The target is a metallophosphoesterase from Peptostreptococcus, possibly just one domain of the protein. The site is a largely helical surface where hydrophobic and acidic side chains lie close together, bordered by loop residues.

Target sequence: MIYITGDIHGWEGIGTRLSYSKNKTREKLNENDLLIVLGDFGVVWNGNKADNYWLDWLNNKPFTTLFIDGNHENFNLLNQYPIAKFKGGKVHKIRDNVLHLMRGEIFEIEGKSFFCMGGAESIDKVYRKENISWWKEELPNYRELTNGLESLSECNNKVDYILTHCFIKDFENSIFNRAYDNYLLDYFNDIKINVKYDKWFFGHYHKDLEYDEKHVCVYKKIIRLD

The binder is a nanobody of 120 residues, numbered sequentially along the chain rather than by an antibody scheme.

Starting design: QVQLQESGGGLVQPGGSLRLSCAASGLTIRNKTMSWYRQAPGKERELVATTSNSGGSTQYADSVKGRFTISRDNAKNTVSLQMNSLKPEDTAVYYCNLQLQLGSFPINYWGQGTQVTVSS

A model of the two together, with the target as the first chain:
Amino acid sequence: MIYITGDIHGWEGIGTRLSYSKNKTREKLNENDLLIVLGDFGVVWNGNKADNYWLDWLNNKPFTTLFIDGNHENFNLLNQYPIAKFKGGKVHKIRDNVLHLMRGEIFEIEGKSFFCMGGAESIDKVYRKENISWWKEELPNYRELTNGLESLSECNNKVDYILTHCFIKDFENSIFNRAYDNYLLDYFNDIKINVKYDKWFFGHYHKDLEYDEKHVCVYKKIIRLD
Amino acid sequence: QVQLQESGGGLVQPGGSLRLSCAASGLTIRNKTMSWYRQAPGKERELVATTSNSGGSTQYADSVKGRFTISRDNAKNTVSLQMNSLKPEDTAVYYCNLQLQLGSFPINYWGQGTQVTVSS
Repeated sequence: MIYITGDIHGWEGIGTRLSYSKNKTREKLNENDLLIVLGDFGVVWNGNKADNYWLDWLNNKPFTTLFIDGNHENFNLLNQYPIAKFKGGKVHKIRDNVLHLMRGEIFEIEGKSFFCMGGAESIDKVYRKENISWWKEELPNYRELTNGLESLSECNNKVDYILTHCFIKDFENSIFNRAYDNYLLDYFNDIKINVKYDKWFFGHYHKDLEYDEKHVCVYKKIIRLD
Repeated sequence: QVQLQESGGGLVQPGGSLRLSCAASGLTIRNKTMSWYRQAPGKERELVATTSNSGGSTQYADSVKGRFTISRDNAKNTVSLQMNSLKPEDTAVYYCNLQLQLGSFPINYWGQGTQVTVSS
């Protein structure tokens, strides 16, 4: 079974959301299950003993943890992990059971296709230090955006699911009541218009909200895909 | 990595024929717009022929209509240009082009080109 959740933000989110001892009313995930985190994973951050403890904790779970990147990742550390193939797409292998779904890749999981594009723009980057607490790599570069279009074109611009961290400009305007403009939101709007899909799941906005029948914002809920 | 490789250029006399071929790798040509362009010395690159992603639509520059035929082979991942009744003004470097477009985000891939020279 495939399960989806939103922003974890490191060890606190793991403890409160994923620990069975604190969530005994939720179904226990087994070795046949995959958990996909929709960015702001936050466990590849300091590169210290605390991070490694929680990565190892996840690695020792029976289920596989997959994540796309958000805007709160240490991209310098993330990009140093080895690249491997998983279900037809490229991943960074953080651990055997903890995989980063790379930008612009399509994965074939349980007979369904998943287009993944991590990243988002941080609005508070003026208060942070580059390459310490903020990275320009939080936004996809031209090659990563191009990889997305190449991958989609090979599937005739049709996938079952789209997984992103942020979403489109119209959605951000609807929840922030202000104009936002960056090239990633425009890229996603082009996908919304030109790509066929069943559902699009995204995180980032810290809300559990069905925008409409096809577009779902996920935060603390764990959604089972059937 | 997407690569386009042209072949089939050369020297030919006026009234002769050539067949250009473009092999694509790294991306399938099925359902993509494929085109041939040419550039003569000191001139701008110009569209010669295009075949749409729908498979039934072709377009040609007025200067080559009735003489050139674009065709594709999706199984071999190639596009070809049959050039008949060649004239000295057809002398140019011929480029294969593959276009991806998603809304406002266009991507063009180009081959290195193949020289066609028509002279007596």

Every structure and outcome here comes from a computational prediction, with no binding measured.

At the start, the binder's CDR1 sits around target E154. Binder L27 rests against E150 and E154, T28 hydrogen-bonds to E154, K32 forms a salt bridge with it, and N31 hydrogen-bonds to N156. In CDR3, binder L100, L102, F105 and I107 cover a patch that includes target T146, L149, E150, Y187 and I191. Binder S104 and Y109 hydrogen-bond to target D190 and E150, respectively.

Each mutant is built on the current lead, initially the starting design, and compared with it.

## Mutant 1: position 107

I107->V ranks better and becomes the current lead. Valine keeps isoleucine's branched shape with one carbon fewer, and it still lies against target T146 and L149. Nearby, binder L100 gains contact with L149, while binder L102 loses its packing against N194. The shorter side chain may let CDR3 settle more comfortably around L149.

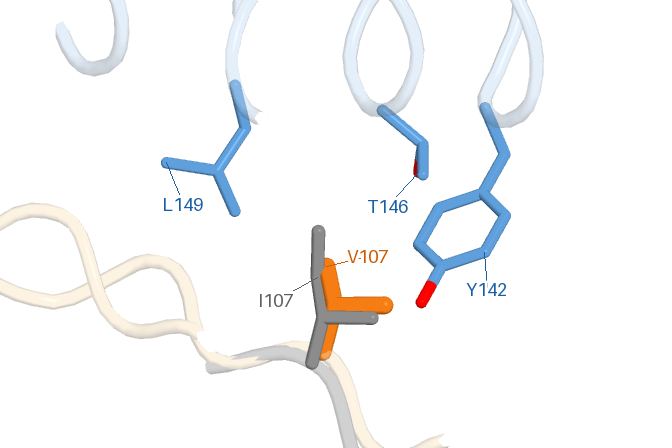
I107->V beside target Y142, T146 and L149, with the old side chain in gray, the new one in orange and target residues in blue. Only one of the repeated predictions is pictured each time, with dashes for its possible hydrogen bonds; the discussion ignores those that don't recur across predictions.

## Mutant 2: position 105

F105->S ranks worse. In the current lead, this phenylalanine spreads across target Y142, L145, T146, L149 and Y187. With serine, the prediction finds no reliable placement for the binder. A small polar side chain probably cannot replace a ring that covers so much nonpolar surface.

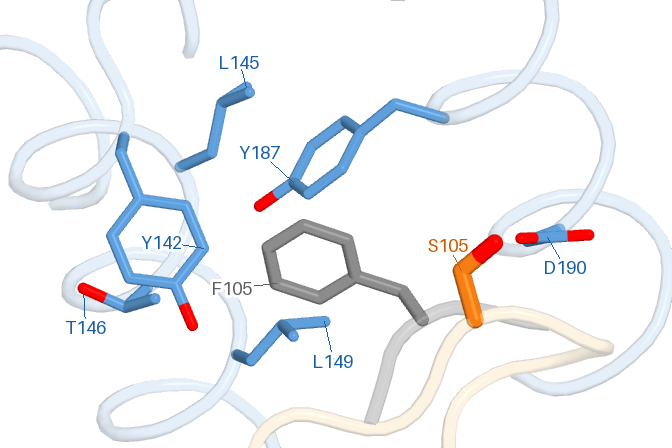
F105->S with target Y142, L145, T146, L149, Y187 and D190.

## Mutant 3: position 104

S104->T ranks better and is carried forward. Both residues hydrogen-bond to target D190 through backbone and side chain, so the contacts do not explain the gain. Threonine keeps the hydroxyl that suits a carboxylate, and its extra methyl group might steady the loop.

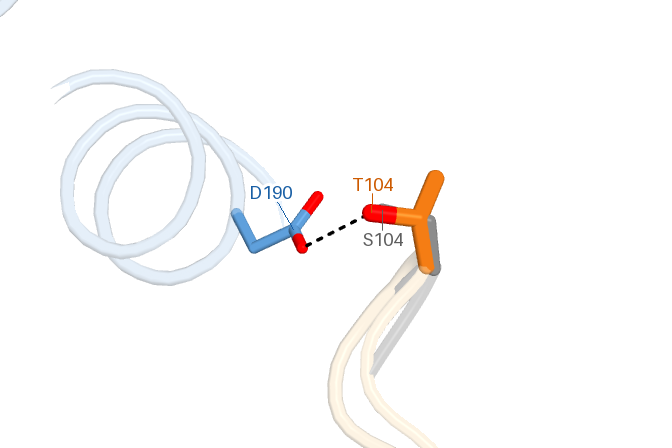
S104->T next to target D190.

## Mutant 4: position 28

T28->Y ranks about the same, so threonine stays. Tyrosine in this CDR1 position preserves the backbone hydrogen bond and the packing against target E154, but gives up the side-chain hydrogen bond. That bond may be dispensable, or the larger ring may make up for it.

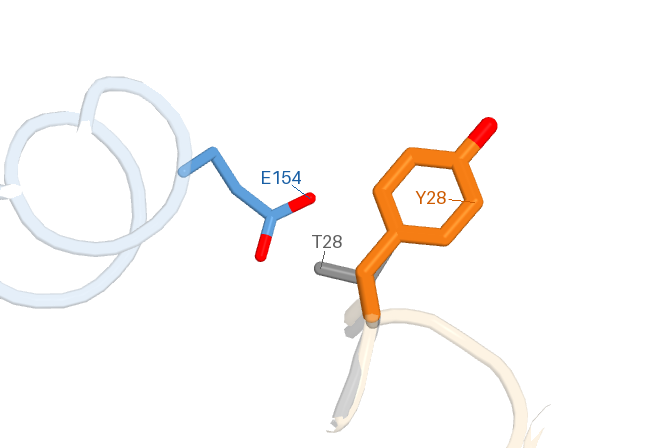
T28->Y next to target E154.

## Mutant 5: position 102

With L102->Y, the design ranks far worse. Leucine nestles among target L149, D190 and I191, whereas the tyrosine mutant has no dependable predicted pose. A rigid ring tipped with a hydroxyl is probably too long or too polar for this space.

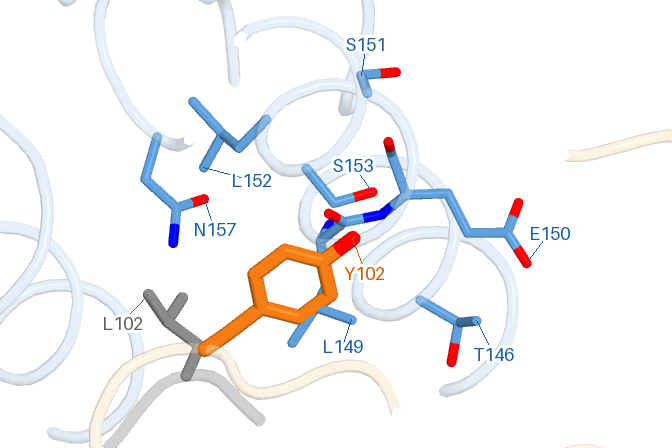
L102->Y overlaid on the current lead's pose, with target T146, L149, E150, S151, L152, S153 and N157.

## Mutant 6: position 103

G103->S ranks worse. Glycine only grazes target D190 and N194. Serine adds a hydrogen bond to D190, and binder T104 now packs against that residue too, but binder V107 loses contact with L149. One reading is that the new bond draws the loop toward D190 at the expense of hydrophobic packing. An added hydrogen bond has to be weighed against whatever shifts around it.

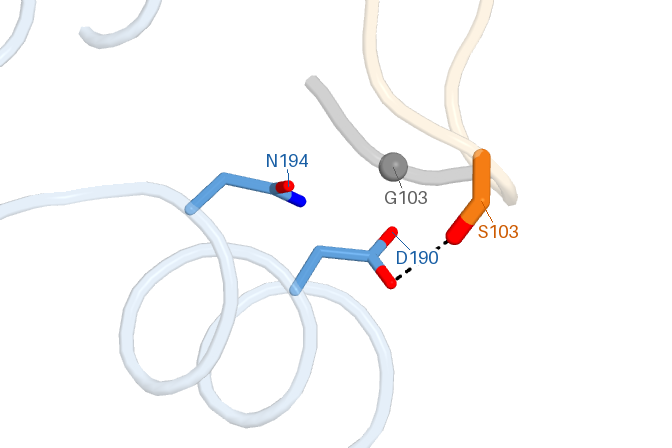
G103->S near target D190 and N194.

## Mutant 7: position 100

L100->K ranks far worse. Leucine lies against target L149 and E150, and with lysine the binder can no longer be placed with confidence. A positive charge beside a glutamate looks attractive on paper, but here it replaces a compact nonpolar group next to L149, and burying it may be costly.

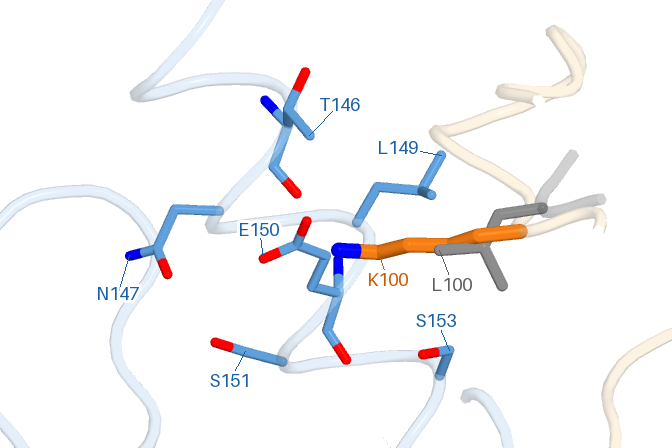
L100->K overlaid on the current lead's pose, with target T146, N147, L149, E150, S151 and S153.

## Mutant 8: position 105

The F105->H mutant ranks worse. Phenylalanine's broad contact, stretching from target Y142 to Y187, dwindles to a light touch on L149 and D190, and binder V107 also comes away from L149. Histidine is aromatic, but smaller and more polar. Together with the serine result, this suggests the position needs a large hydrophobic surface.

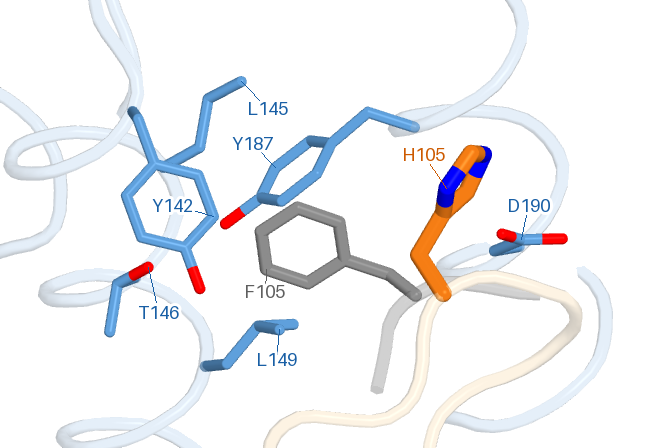
F105->H with target Y142, L145, T146, L149, Y187 and D190.

## Mutant 9: position 100

L100->F ranks far worse. Phenylalanine meets target L149 and E150 just as leucine does, but over in CDR1, binder N31 loses its hydrogen bond to N156. The bulkier ring may nudge the binder out of position. Since both a charged and an aromatic replacement do poorly, leucine's size and shape seem to matter along with its hydrophobicity.

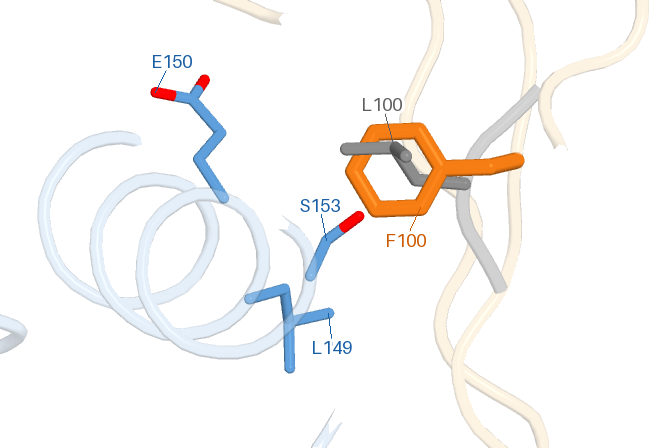
L100->F beside target L149, E150 and S153.

## Mutant 10: position 107

V107->L ranks far worse. The side chain still sits on target T146 and L149, so the contacts alone do not account for the drop. Valine and isoleucine both branch at the carbon next to the backbone, while leucine branches one carbon farther out. The order of the three suggests that this spot prefers early branching and little bulk.

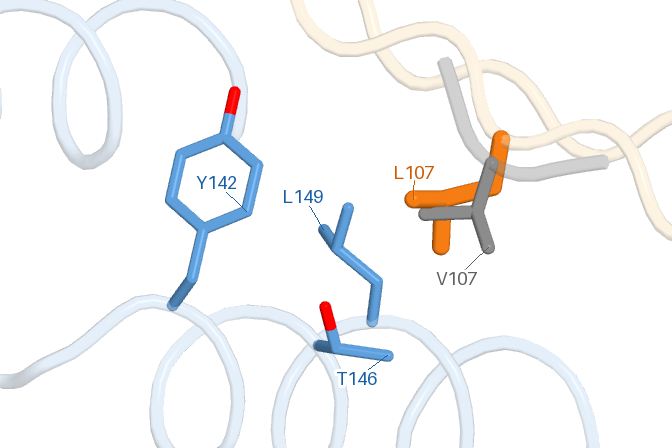
V107->L beside target Y142, T146 and L149.

## Mutant 11: position 27

For L27->E, the design ranks far worse. Leucine in CDR1 rests against target E150 and E154, and the glutamate mutant yields no trustworthy pose. The mutation puts a negative charge beside two others, so repulsion is a likely cause, along with the loss of leucine's packing.

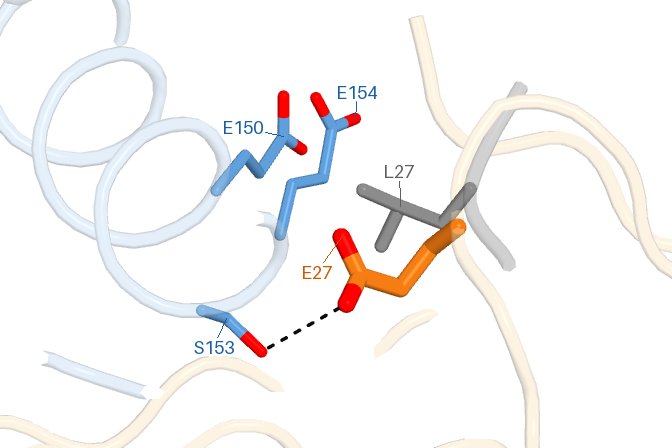
L27->E near target E150, S153 and E154.

## Mutant 12: position 106

P106->R ranks better and joins the current lead. Proline and arginine each only brush target Y142, and no salt bridge appears, so direct contacts leave the gain unexplained. Removing proline might relax the CDR3 backbone, or a positive charge might suit the acidic site from a distance.

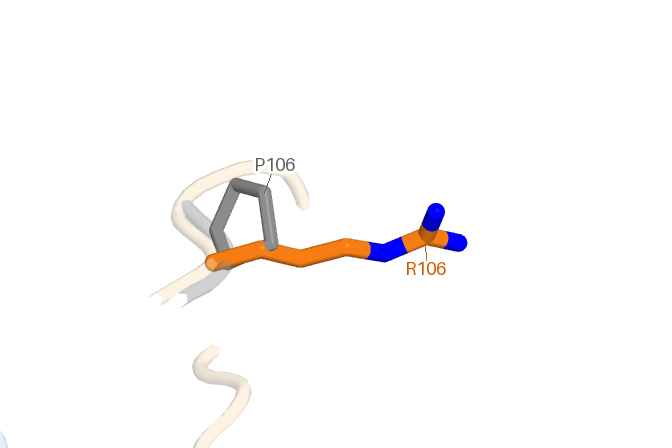
P106->R, with no target residue close enough to be drawn.

## Mutant 13: position 99

Q99->R leaves the ranking about the same and is not kept. Neither glutamine nor arginine makes a persistent contact with the target from this CDR3 position. Extra positive charge is therefore not automatically helpful, even against an acidic site.

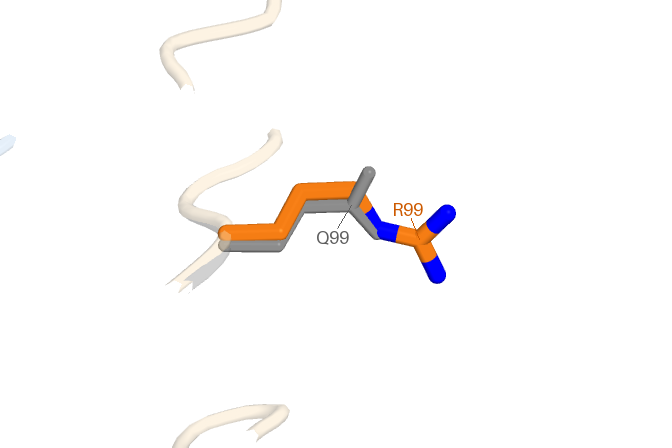
Q99->R, with no target residue near enough to appear.

## Mutant 14: position 101

Q101->S ranks on a par with the current lead, which keeps its glutamine. Glutamine skims target L149, serine skims L149 and N157, and neighbouring binder L102 picks up contact with Y187. This side chain appears to contribute little to the interface.

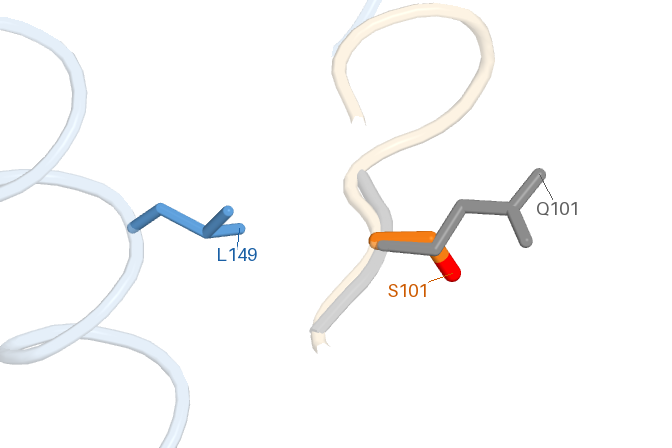
Q101->S near target L149.

## Mutant 15: position 103

G103->Y ranks about the same, and glycine remains. Where glycine just reaches target D190 and N194, tyrosine lies against D190 and I193. Binder L102 also gains packing on Y187 and a backbone hydrogen bond to N194, yet these additions bring no net benefit. A large residue is evidently tolerated, so simple crowding is unlikely to explain the earlier serine result.

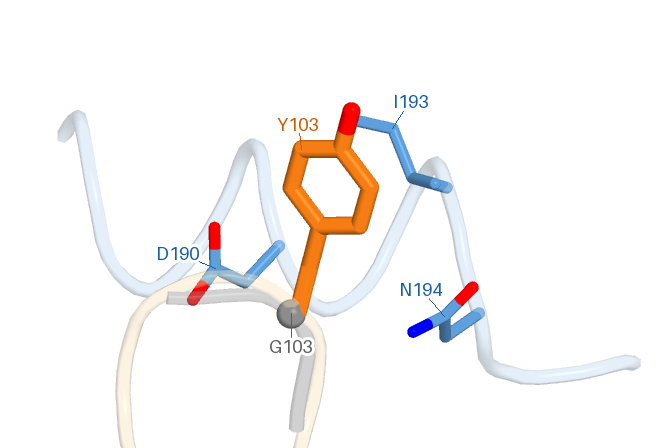
G103->Y with target D190, I193 and N194.

## The final design

The best design overall is mutant 12, which carries S104->T + P106->R + I107->V. It ranks far better than the starting design, and its interface is predicted with moderate confidence.

Final sequence: QVQLQESGGGLVQPGGSLRLSCAASGLTIRNKTMSWYRQAPGKERELVATTSNSGGSTQYADSVKGRFTISRDNAKNTVSLQMNSLKPEDTAVYYCNLQLQLGTFRVNYWGQGTQVTVSS

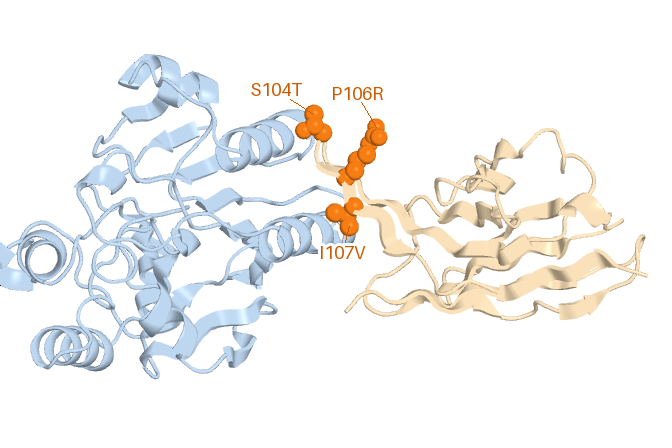
The whole final complex, with the target in pale blue, the binder in pale orange and side chains that differ from the start as orange spheres.

## What this target wants

The predictions favor a closely fitted hydrophobic CDR3 around target L149. Among the residues tried, that means leucine at binder positions 100 and 102, phenylalanine at 105 reaching to target Y142 and Y187, and a small branched valine at 107.

Polar contacts surround this core. Threonine is preferred at binder 104, facing target D190. Binder N31, K32 and Y109 engage target N156, E154 and E150, though they were never mutated and their importance is untested. Leucine suits binder 27, and arginine is favored over proline at 106 for reasons that remain unclear. Binder 28, 99 and 101 each tolerate the substitution tried, and 103 accepts glycine or tyrosine.

The predictions argue against aromatic rings at binder 100 or 102, lysine at 100, smaller polar residues at 105, leucine at 107, serine at 103, and a negative charge at 27 beside the target's glutamates.